# Swaps in a minibinder against the DRBM domain of bovine protein kinase activator A

The target was a double-stranded RNA-binding motif (DRBM) domain from interferon-inducible double-stranded RNA-dependent protein kinase activator A of Bos taurus. The site combined an exposed β-strand edge with the neighbouring helices and a loop.

Target sequence: TPIQVLHEYGMKTKNIPVYECERSDVQIHVPTFTFRVTVGDITCTGEGTSKKLAKHRAAEAAINILKA

Starting minibinder, 86 residues: GNYNGYMSEEFRQEVLNIVKSKVGSEVDVVVTPEVEDDLYEITFSFRNKKGIKEAIVGVKPKGFTAEEIYEIYRPAINRAVKRVLQ

Here is the predicted structure of the unmutated complex.
């Protein structure tokens, strides 16, 4: 999974991924979670209707930057 | 490994106590350990009396002490507490 891939990369490079939930807005019609992940100098966000999906999307974004 | 094998209630309490000692009494702290995709996660949640909710989700690397976990997440913890107290 993207979270496992980013974790393994972070362990090898000594840049442990840190996830932060920037907003937990459960009072709207469709709950939206936004997570921000920081790995070294890279910061990416992801949004989703669940915390898991938002974390997954943030990790995917970071991996895509690392591959580039 | 799984949650019961690597994130004991004792360890959770050690992490909680360290974080509580650093953030002060104006913020309520909850530490929730989880296992997701065979990774051990720690969620730090911070609240004030107004009910504002902030959470930090960390991946607990195997082999780190409670103090090492705090030091890794200290900048993010400080940011979350500051946002909660604004």
């Amino acid at each position: 999974t993207p979270i496992q891939v980013l974790h393994e990369y972070g362990m090898k490079t000594k840049n442990i991924p840190v996830y932060e939930c920037e907003r937990s807005d459960v009072q709207i019609h469709v709950p939206t979670f936004t997570f921000r992940v920081t790995v070294g100098d890279i910061t990416c966000t992801g949004e989703g209707t669940s915390k898991k999906l938002a974390k997954h999307r943030a990790a995917e974004a970071a991996i895509n930057i690392l591959k580039a | 490994g799984n949650y019961n094998g690597y994130m004991s209630e004792e360890f959770r309490q050690e992490v909680l106590n360290i974080v509580k000692s650093k953030v002060g009494s104006e913020v309520d702290v909850v530490v929730t350990p989880e296992v997701e995709d065979d990774l051990y996660e720690i969620t730090f949640s911070f609240r004030n009396k107004k009910g504002i909710k902030e959470a930090i989700v960390g991946v607990k690397p195997k082999g780190f002490t409670a103090e090492e976990i705090y030091e890794i997440y200290r900048p993010a913890i400080n940011r979350a507490v500051k946002r909660v107290l604004q």

In the starting model, the binder's third strand ran along that edge, with backbone hydrogen bonds from Ala55 to target Cys21 and from Val57 to target Tyr19. A binder loop carrying Glu36, Asp37, Leu39 and Glu41 met the target's N-terminal residues, Lys52 and Lys55. The binder's second helix covered target Ile16 and Val18, while its Arg79 and Arg83 formed salt bridges with target Glu20.

Every structure and outcome here was computed, and no affinity was measured.

## 1. L39Q/E41Q

The L39Q/E41Q mutant underperformed the starting design in silico. Binder Leu39 had rested against target Ile3, Gln4 and His7, and Glu41 had formed a salt bridge with target Lys55. The mutant could not be placed reliably, but the glutamines removed both hydrophobic surface and a complementary charge, and either loss could have mattered.

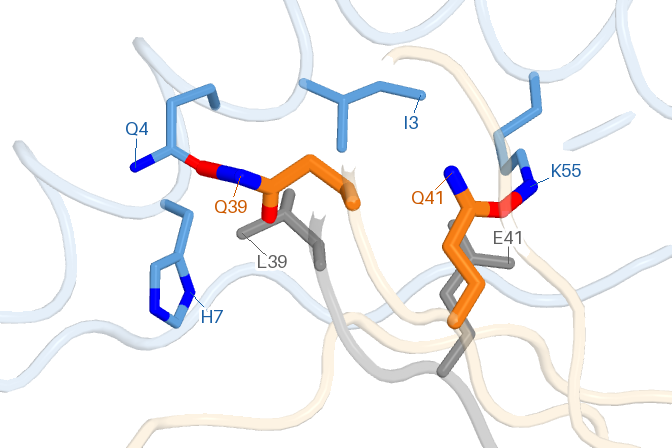
L39Q/E41Q near target Ile3, Gln4, His7 and Lys55, with old side chains gray, new ones orange and target residues blue. Here and below, any dashes link polar atoms that lie close in one sampled model; the text goes by what most predictions agree on, which may be fewer bonds.

## 2. E36V/D37F

E36V/D37F was predicted to impair binding. Binder Glu36 had lain against target Lys52 and paired with Lys55, while Asp37 had touched target Thr1 and made a backbone hydrogen bond to Gln4. No dependable pose emerged. Replacing acids with hydrophobic side chains plausibly suited this polar, positively charged patch poorly.

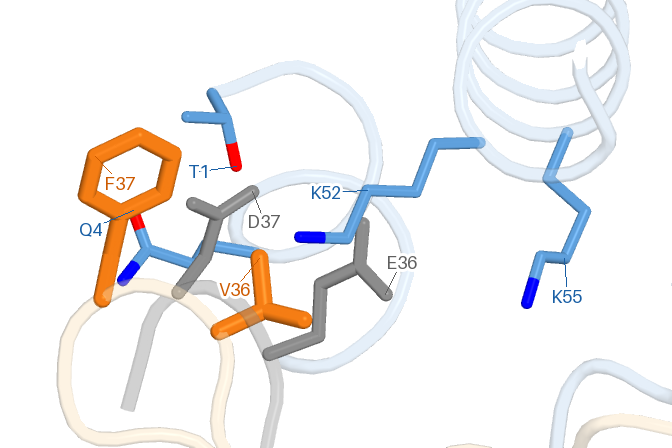
E36V/D37F beside target Thr1, Gln4, Lys52 and Lys55.

## 3. D37S/L39V

D37S/L39V gave a poorer predicted binder. Ser37 lost the aspartate's contacts with target Thr1 and Gln4 and only grazed Lys52. Val39 still met target Ile3 and Gln4 but no longer reached His7, and the backbone bond from binder Ala55 to target Cys21 disappeared. The smaller side chains may have left the loop less well seated.

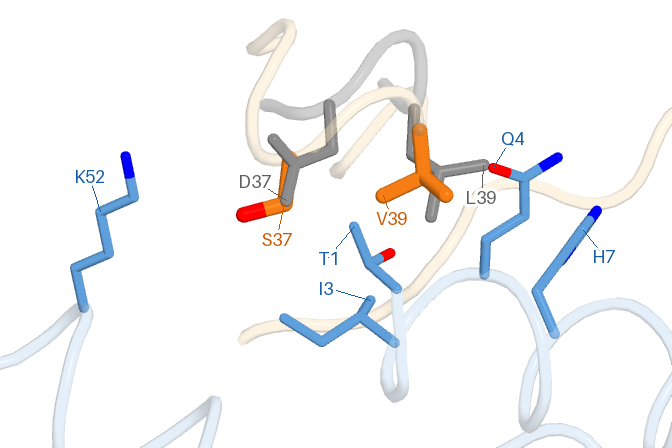
D37S/L39V with target Thr1, Ile3, Gln4, His7 and Lys52.

## 4. V57L/R79K

In silico, V57L/R79K underperformed the starting design. Besides pairing with target Tyr19, binder Val57 had fitted against target Phe35 and Lys55, and Arg79 had bridged to target Glu20. The mutant had no trustworthy pose to compare. Leucine favors strands less than valine does, and lysine offers fewer hydrogen-bonding options than arginine, so either conservative swap might have been responsible.

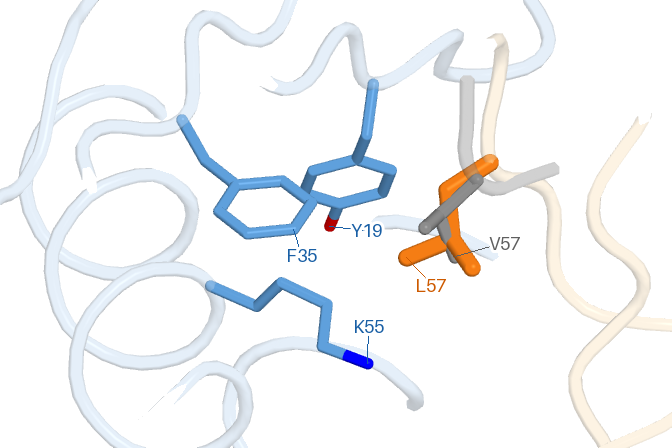
V57L near target Tyr19, Phe35 and Lys55.

## 5. L39M/G58A

L39M/G58A was predicted to improve binding, and this mutant became the working design. Met39 kept contact with target Gln4 and His7 but released Ile3. Where Gly58 had made no consistent contact, Ala58 formed a backbone hydrogen bond with target Tyr19.

The binder's strand had slipped by one residue. Ala58 took over from Val57, Ile56 replaced Ala55 opposite target Cys21, and Glu54 extended the pairing to target Arg23, adding a salt bridge as well. Alanine's more restricted backbone may have favored this new register, although its effect was not separated from that of methionine.

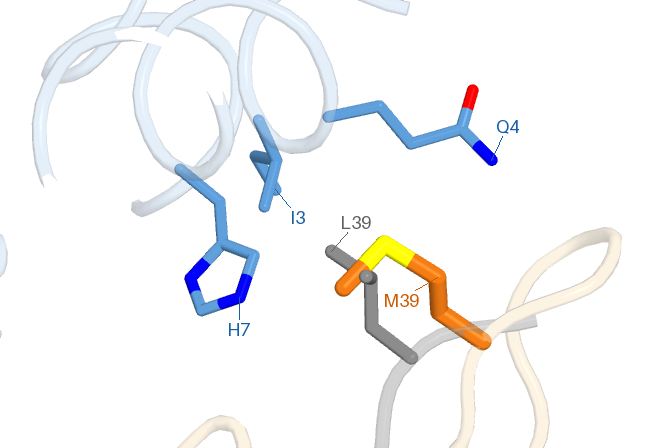
L39M beside target Ile3, Gln4 and His7.

## 6. Y6V/K60V

Y6V/K60V was a far poorer predicted binder than the working design. Binder position 6 had no lasting target contact before or after. Lys60 had leaned on target His7, which the shorter valine scarcely reached. The backbone bonds of binder Glu54, Ile56 and Ala58 were lost, and Val57 again paired with target Tyr19, suggesting a slide toward the starting register.

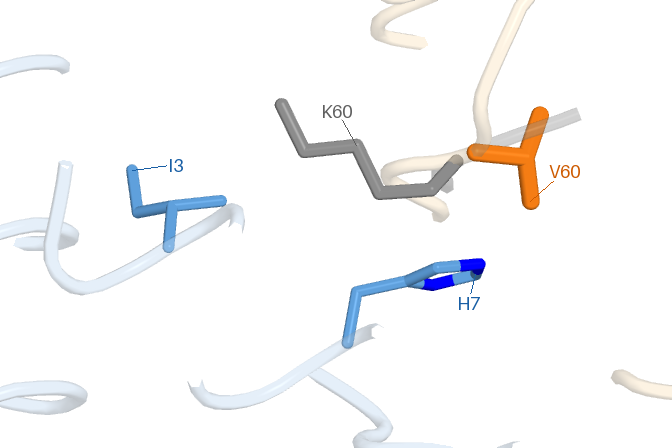
K60V near target Ile3 and His7.

## 7. K60V/K62E

K60V/K62E was predicted to impair binding severely. Val60 again only brushed target His7, and binder position 62 made no steady contact with either charge. The pose shifted, bringing binder Pro61 onto target His7 and Val57 back to target Tyr19 at the expense of the newer pairing. Lysine's long aliphatic stem may have helped hold the strand in place.

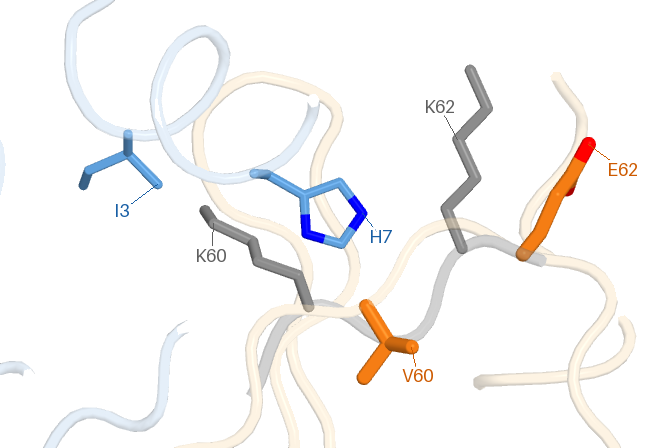
K60V/K62E with target Ile3 and His7.

## 8. K49E/K60V

K49E/K60V underperformed by a wide margin in silico. Neither Lys49 nor Glu49 engaged the target consistently, while Val60 lost most of the contact with target His7. Binder Glu54 released target Arg23, and Ile56 lost its backbone bond to target Cys21. K60V was never tested alone, but similar large losses with three different partners made it the likely cause.

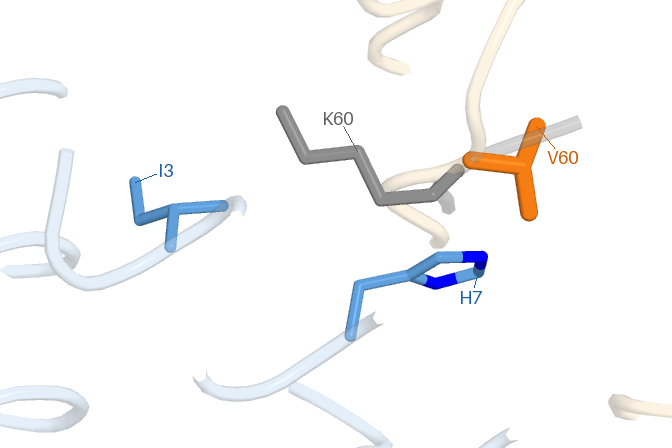
K60V alongside target Ile3 and His7.

## 9. Y73F/N78E

With Y73F/N78E, the design became a poorer predicted binder. Phe73 retained the tyrosine's contact with target Val18 and added Ile16. Binder Phe64 also reached target Ile16, whereas Ile72 left it, and position 78 stayed out of steady contact. This reshuffling did not clearly explain the result, which could have reflected the missing hydroxyl or the added charge.

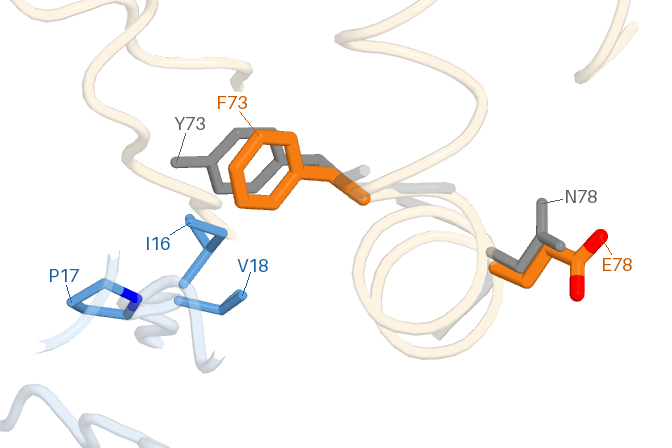
Y73F/N78E with target Ile16, Pro17 and Val18.

## 10. D37T/K53Q

The swaps D37T/K53Q were predicted to impair binding. Binder Asp37 and Lys53 had only skimmed target Thr1 and Arg23, respectively, and their replacements made no regular contact. The indirect losses probably mattered more: binder Glu54 gave up its backbone bond and salt bridge to target Arg23, and Arg83 no longer rested on target Glu22. A new hydrogen bond from binder Tyr73 to the backbone of target Pro17 apparently did not compensate.

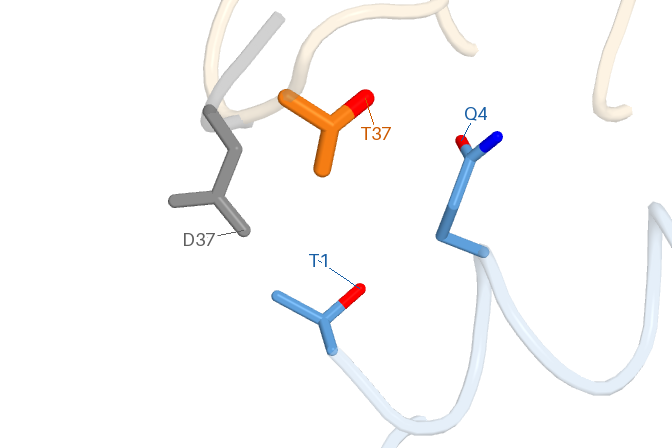
D37T near target Thr1 and Gln4.

## 11. I72L/R83G

I72L/R83G greatly underperformed the working design in silico. Leu72 preserved the contact with target Ile16. Binder Arg83 had lain against target Glu22 and formed a salt bridge with it, whereas glycine merely grazed target Arg23, and the strand slipped toward its old register. Glycine both removed the charge and could have destabilized the helix, making it the likelier culprit, though it was not isolated.

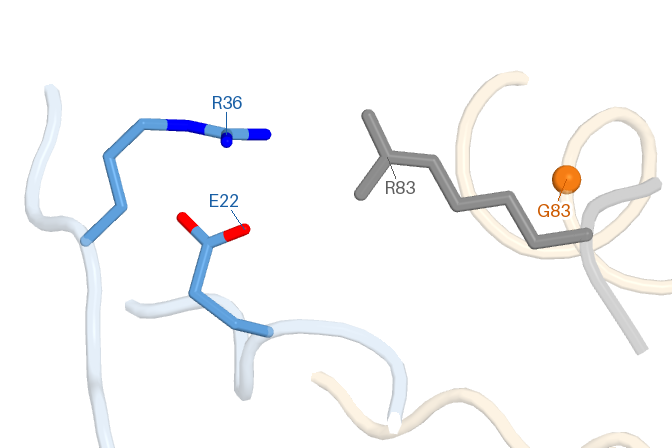
R83G beside target Glu22 and Arg36.

## 12. I56F/R83K

I56F/R83K produced a much poorer predicted binder. Ile56 had been central to the strand pairing, with its side chain nestled among target Cys21, Phe35 and Lys51, and Arg83 had paired with target Glu22. Without a reliable mutant pose, the cause remained uncertain. The phenyl ring may have been too bulky, or lysine may have reproduced arginine's interactions poorly.

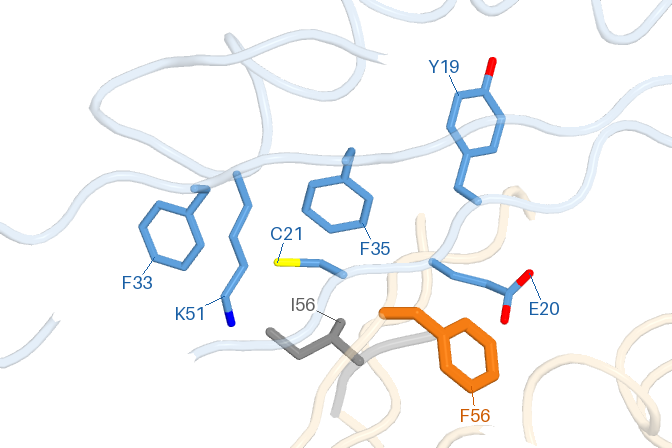
I56F laid onto the earlier design's pose, with target Tyr19, Cys21, Phe33, Phe35 and Lys51.

## 13. K60P/N78E

K60P/N78E underperformed in silico. Pro60 made only glancing contact with target His7, and Glu78, like the asparagine, had no steady partner. Binder Ala55 reclaimed target Cys21 from Ile56, and Glu54 let go of target Arg23. As with valine, a short side chain at position 60 accompanied a drift toward the starting register, although N78E could also have contributed.

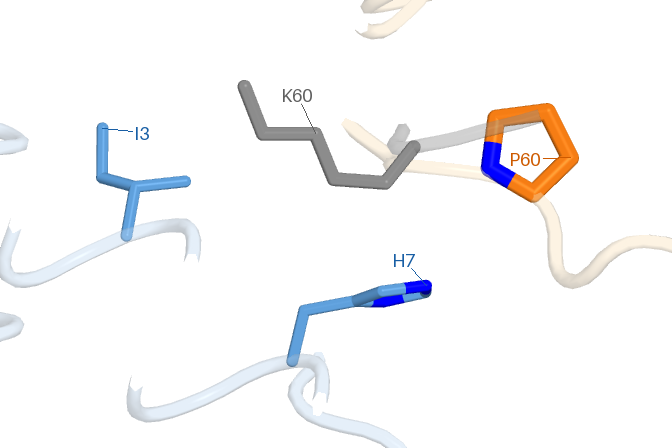
K60P near target Ile3 and His7.

## 14. E36M/R47W

E36M/R47W left predicted binding essentially unchanged and was not carried forward. Met36 lay against target Lys52 as the glutamate had, and binder position 47 made no consistent contact with either side chain. Binder Arg83 gained a salt bridge to target Glu20 without evident benefit. In this pose, the charge at position 36 appeared dispensable.

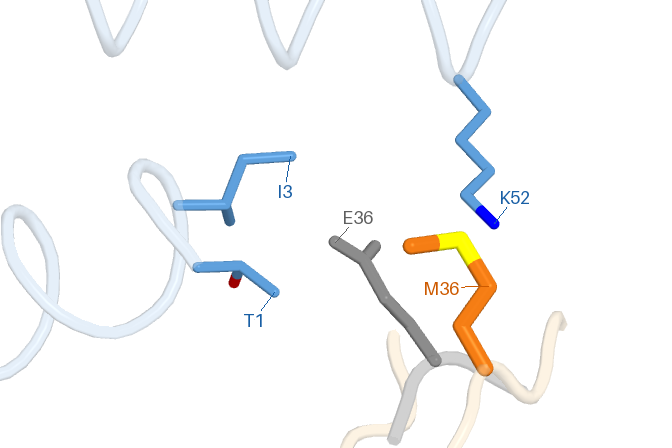
E36M with target Thr1, Ile3 and Lys52.

## 15. D38H/Y73F

D38H/Y73F was predicted to impair binding. His38 lost the aspartate's faint contact with target Gln4, while Phe73 again covered target Ile16 as well as Val18. Binder Asp37 settled onto target Thr1 and Arg83 bridged to target Glu20, so the contacts offered little explanation. Both mutants containing Y73F had underperformed, hinting that the hydroxyl was useful.

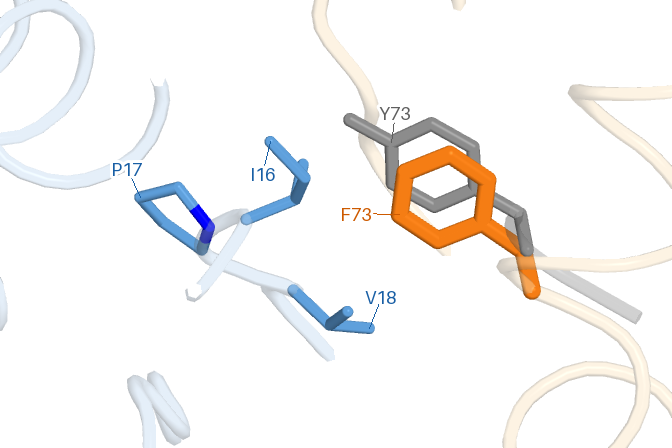
Y73F beside target Ile16, Pro17 and Val18.

## 16. D37S/A55Y

D37S/A55Y far outperformed the working design in silico, and both swaps were kept. Ser37 gave up only a marginal contact with target Thr1. Binder Ala55 had hardly reached target Cys21 and Glu22, but Tyr55 lay across target Glu20 and Glu22 and hydrogen-bonded to Glu20 and Arg36.

Tyrosine seemed well suited to this charged face of the sheet, since its ring could cover the glutamate stems while its hydroxyl met their polar surroundings. The contacts pointed to A55Y as the source of the gain, but no mutant tested it alone.

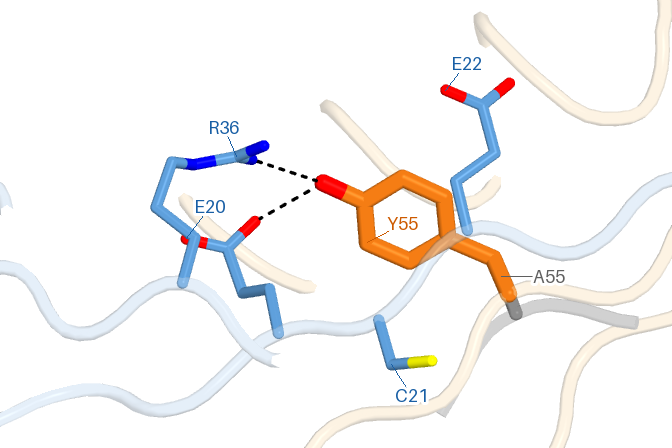
A55Y with target Glu20, Cys21, Glu22 and Arg36.

## The best design and what the predictions favored

The best design carried D37S/L39M/A55Y/G58A. It was a far better predicted binder than the start, with a confidently modelled interface.

Final sequence: GNYNGYMSEEFRQEVLNIVKSKVGSEVDVVVTPEVESDMYEITFSFRNKKGIKEYIVAVKPKGFTAEEIYEIYRPAINRAVKRVLQ

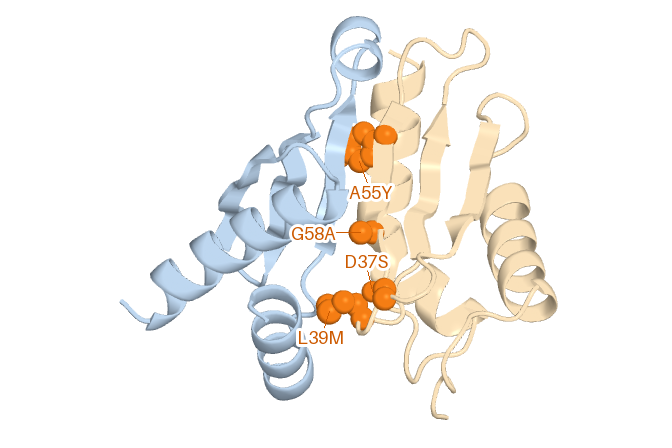
The final complex, with the target pale blue, the binder pale orange and side chains that differ from the start as orange spheres.

Above all, the predictions favored extended pairing along the target's strand edge, with binder Ile52, Glu54, Ile56 and Ala58 bonded through the backbone to target Asp25, Arg23, Cys21 and Tyr19, respectively. The preferred binder side chains were an acid at 54 for target Arg23, tyrosine at 55 for target Glu20, Glu22 and Arg36, a branched aliphatic residue at 56 against target Phe35, and alanine at 58.

On one flank, the favored design placed long side chains, Met39 and Lys60, against target Gln4 and His7, and an acid, Glu41, against target Lys55. On the other, hydrophobic binder Phe64, Ile72 and Tyr73 covered target Met11, Ile16 and Val18, while Arg79 and Arg83 matched the charges of target Glu20 and Glu22.

The predictions argued against short side chains at binder position 60 and, more tentatively, against glutamine or valine at 39, an aromatic ring at 56, removing the Tyr73 hydroxyl, or replacing Glu41 or either arginine. All swaps came in pairs, so these preferences remained inferences. The most consistent warning sign was a change that pulled binder Glu54 away from target Arg23 and let the strand slide back.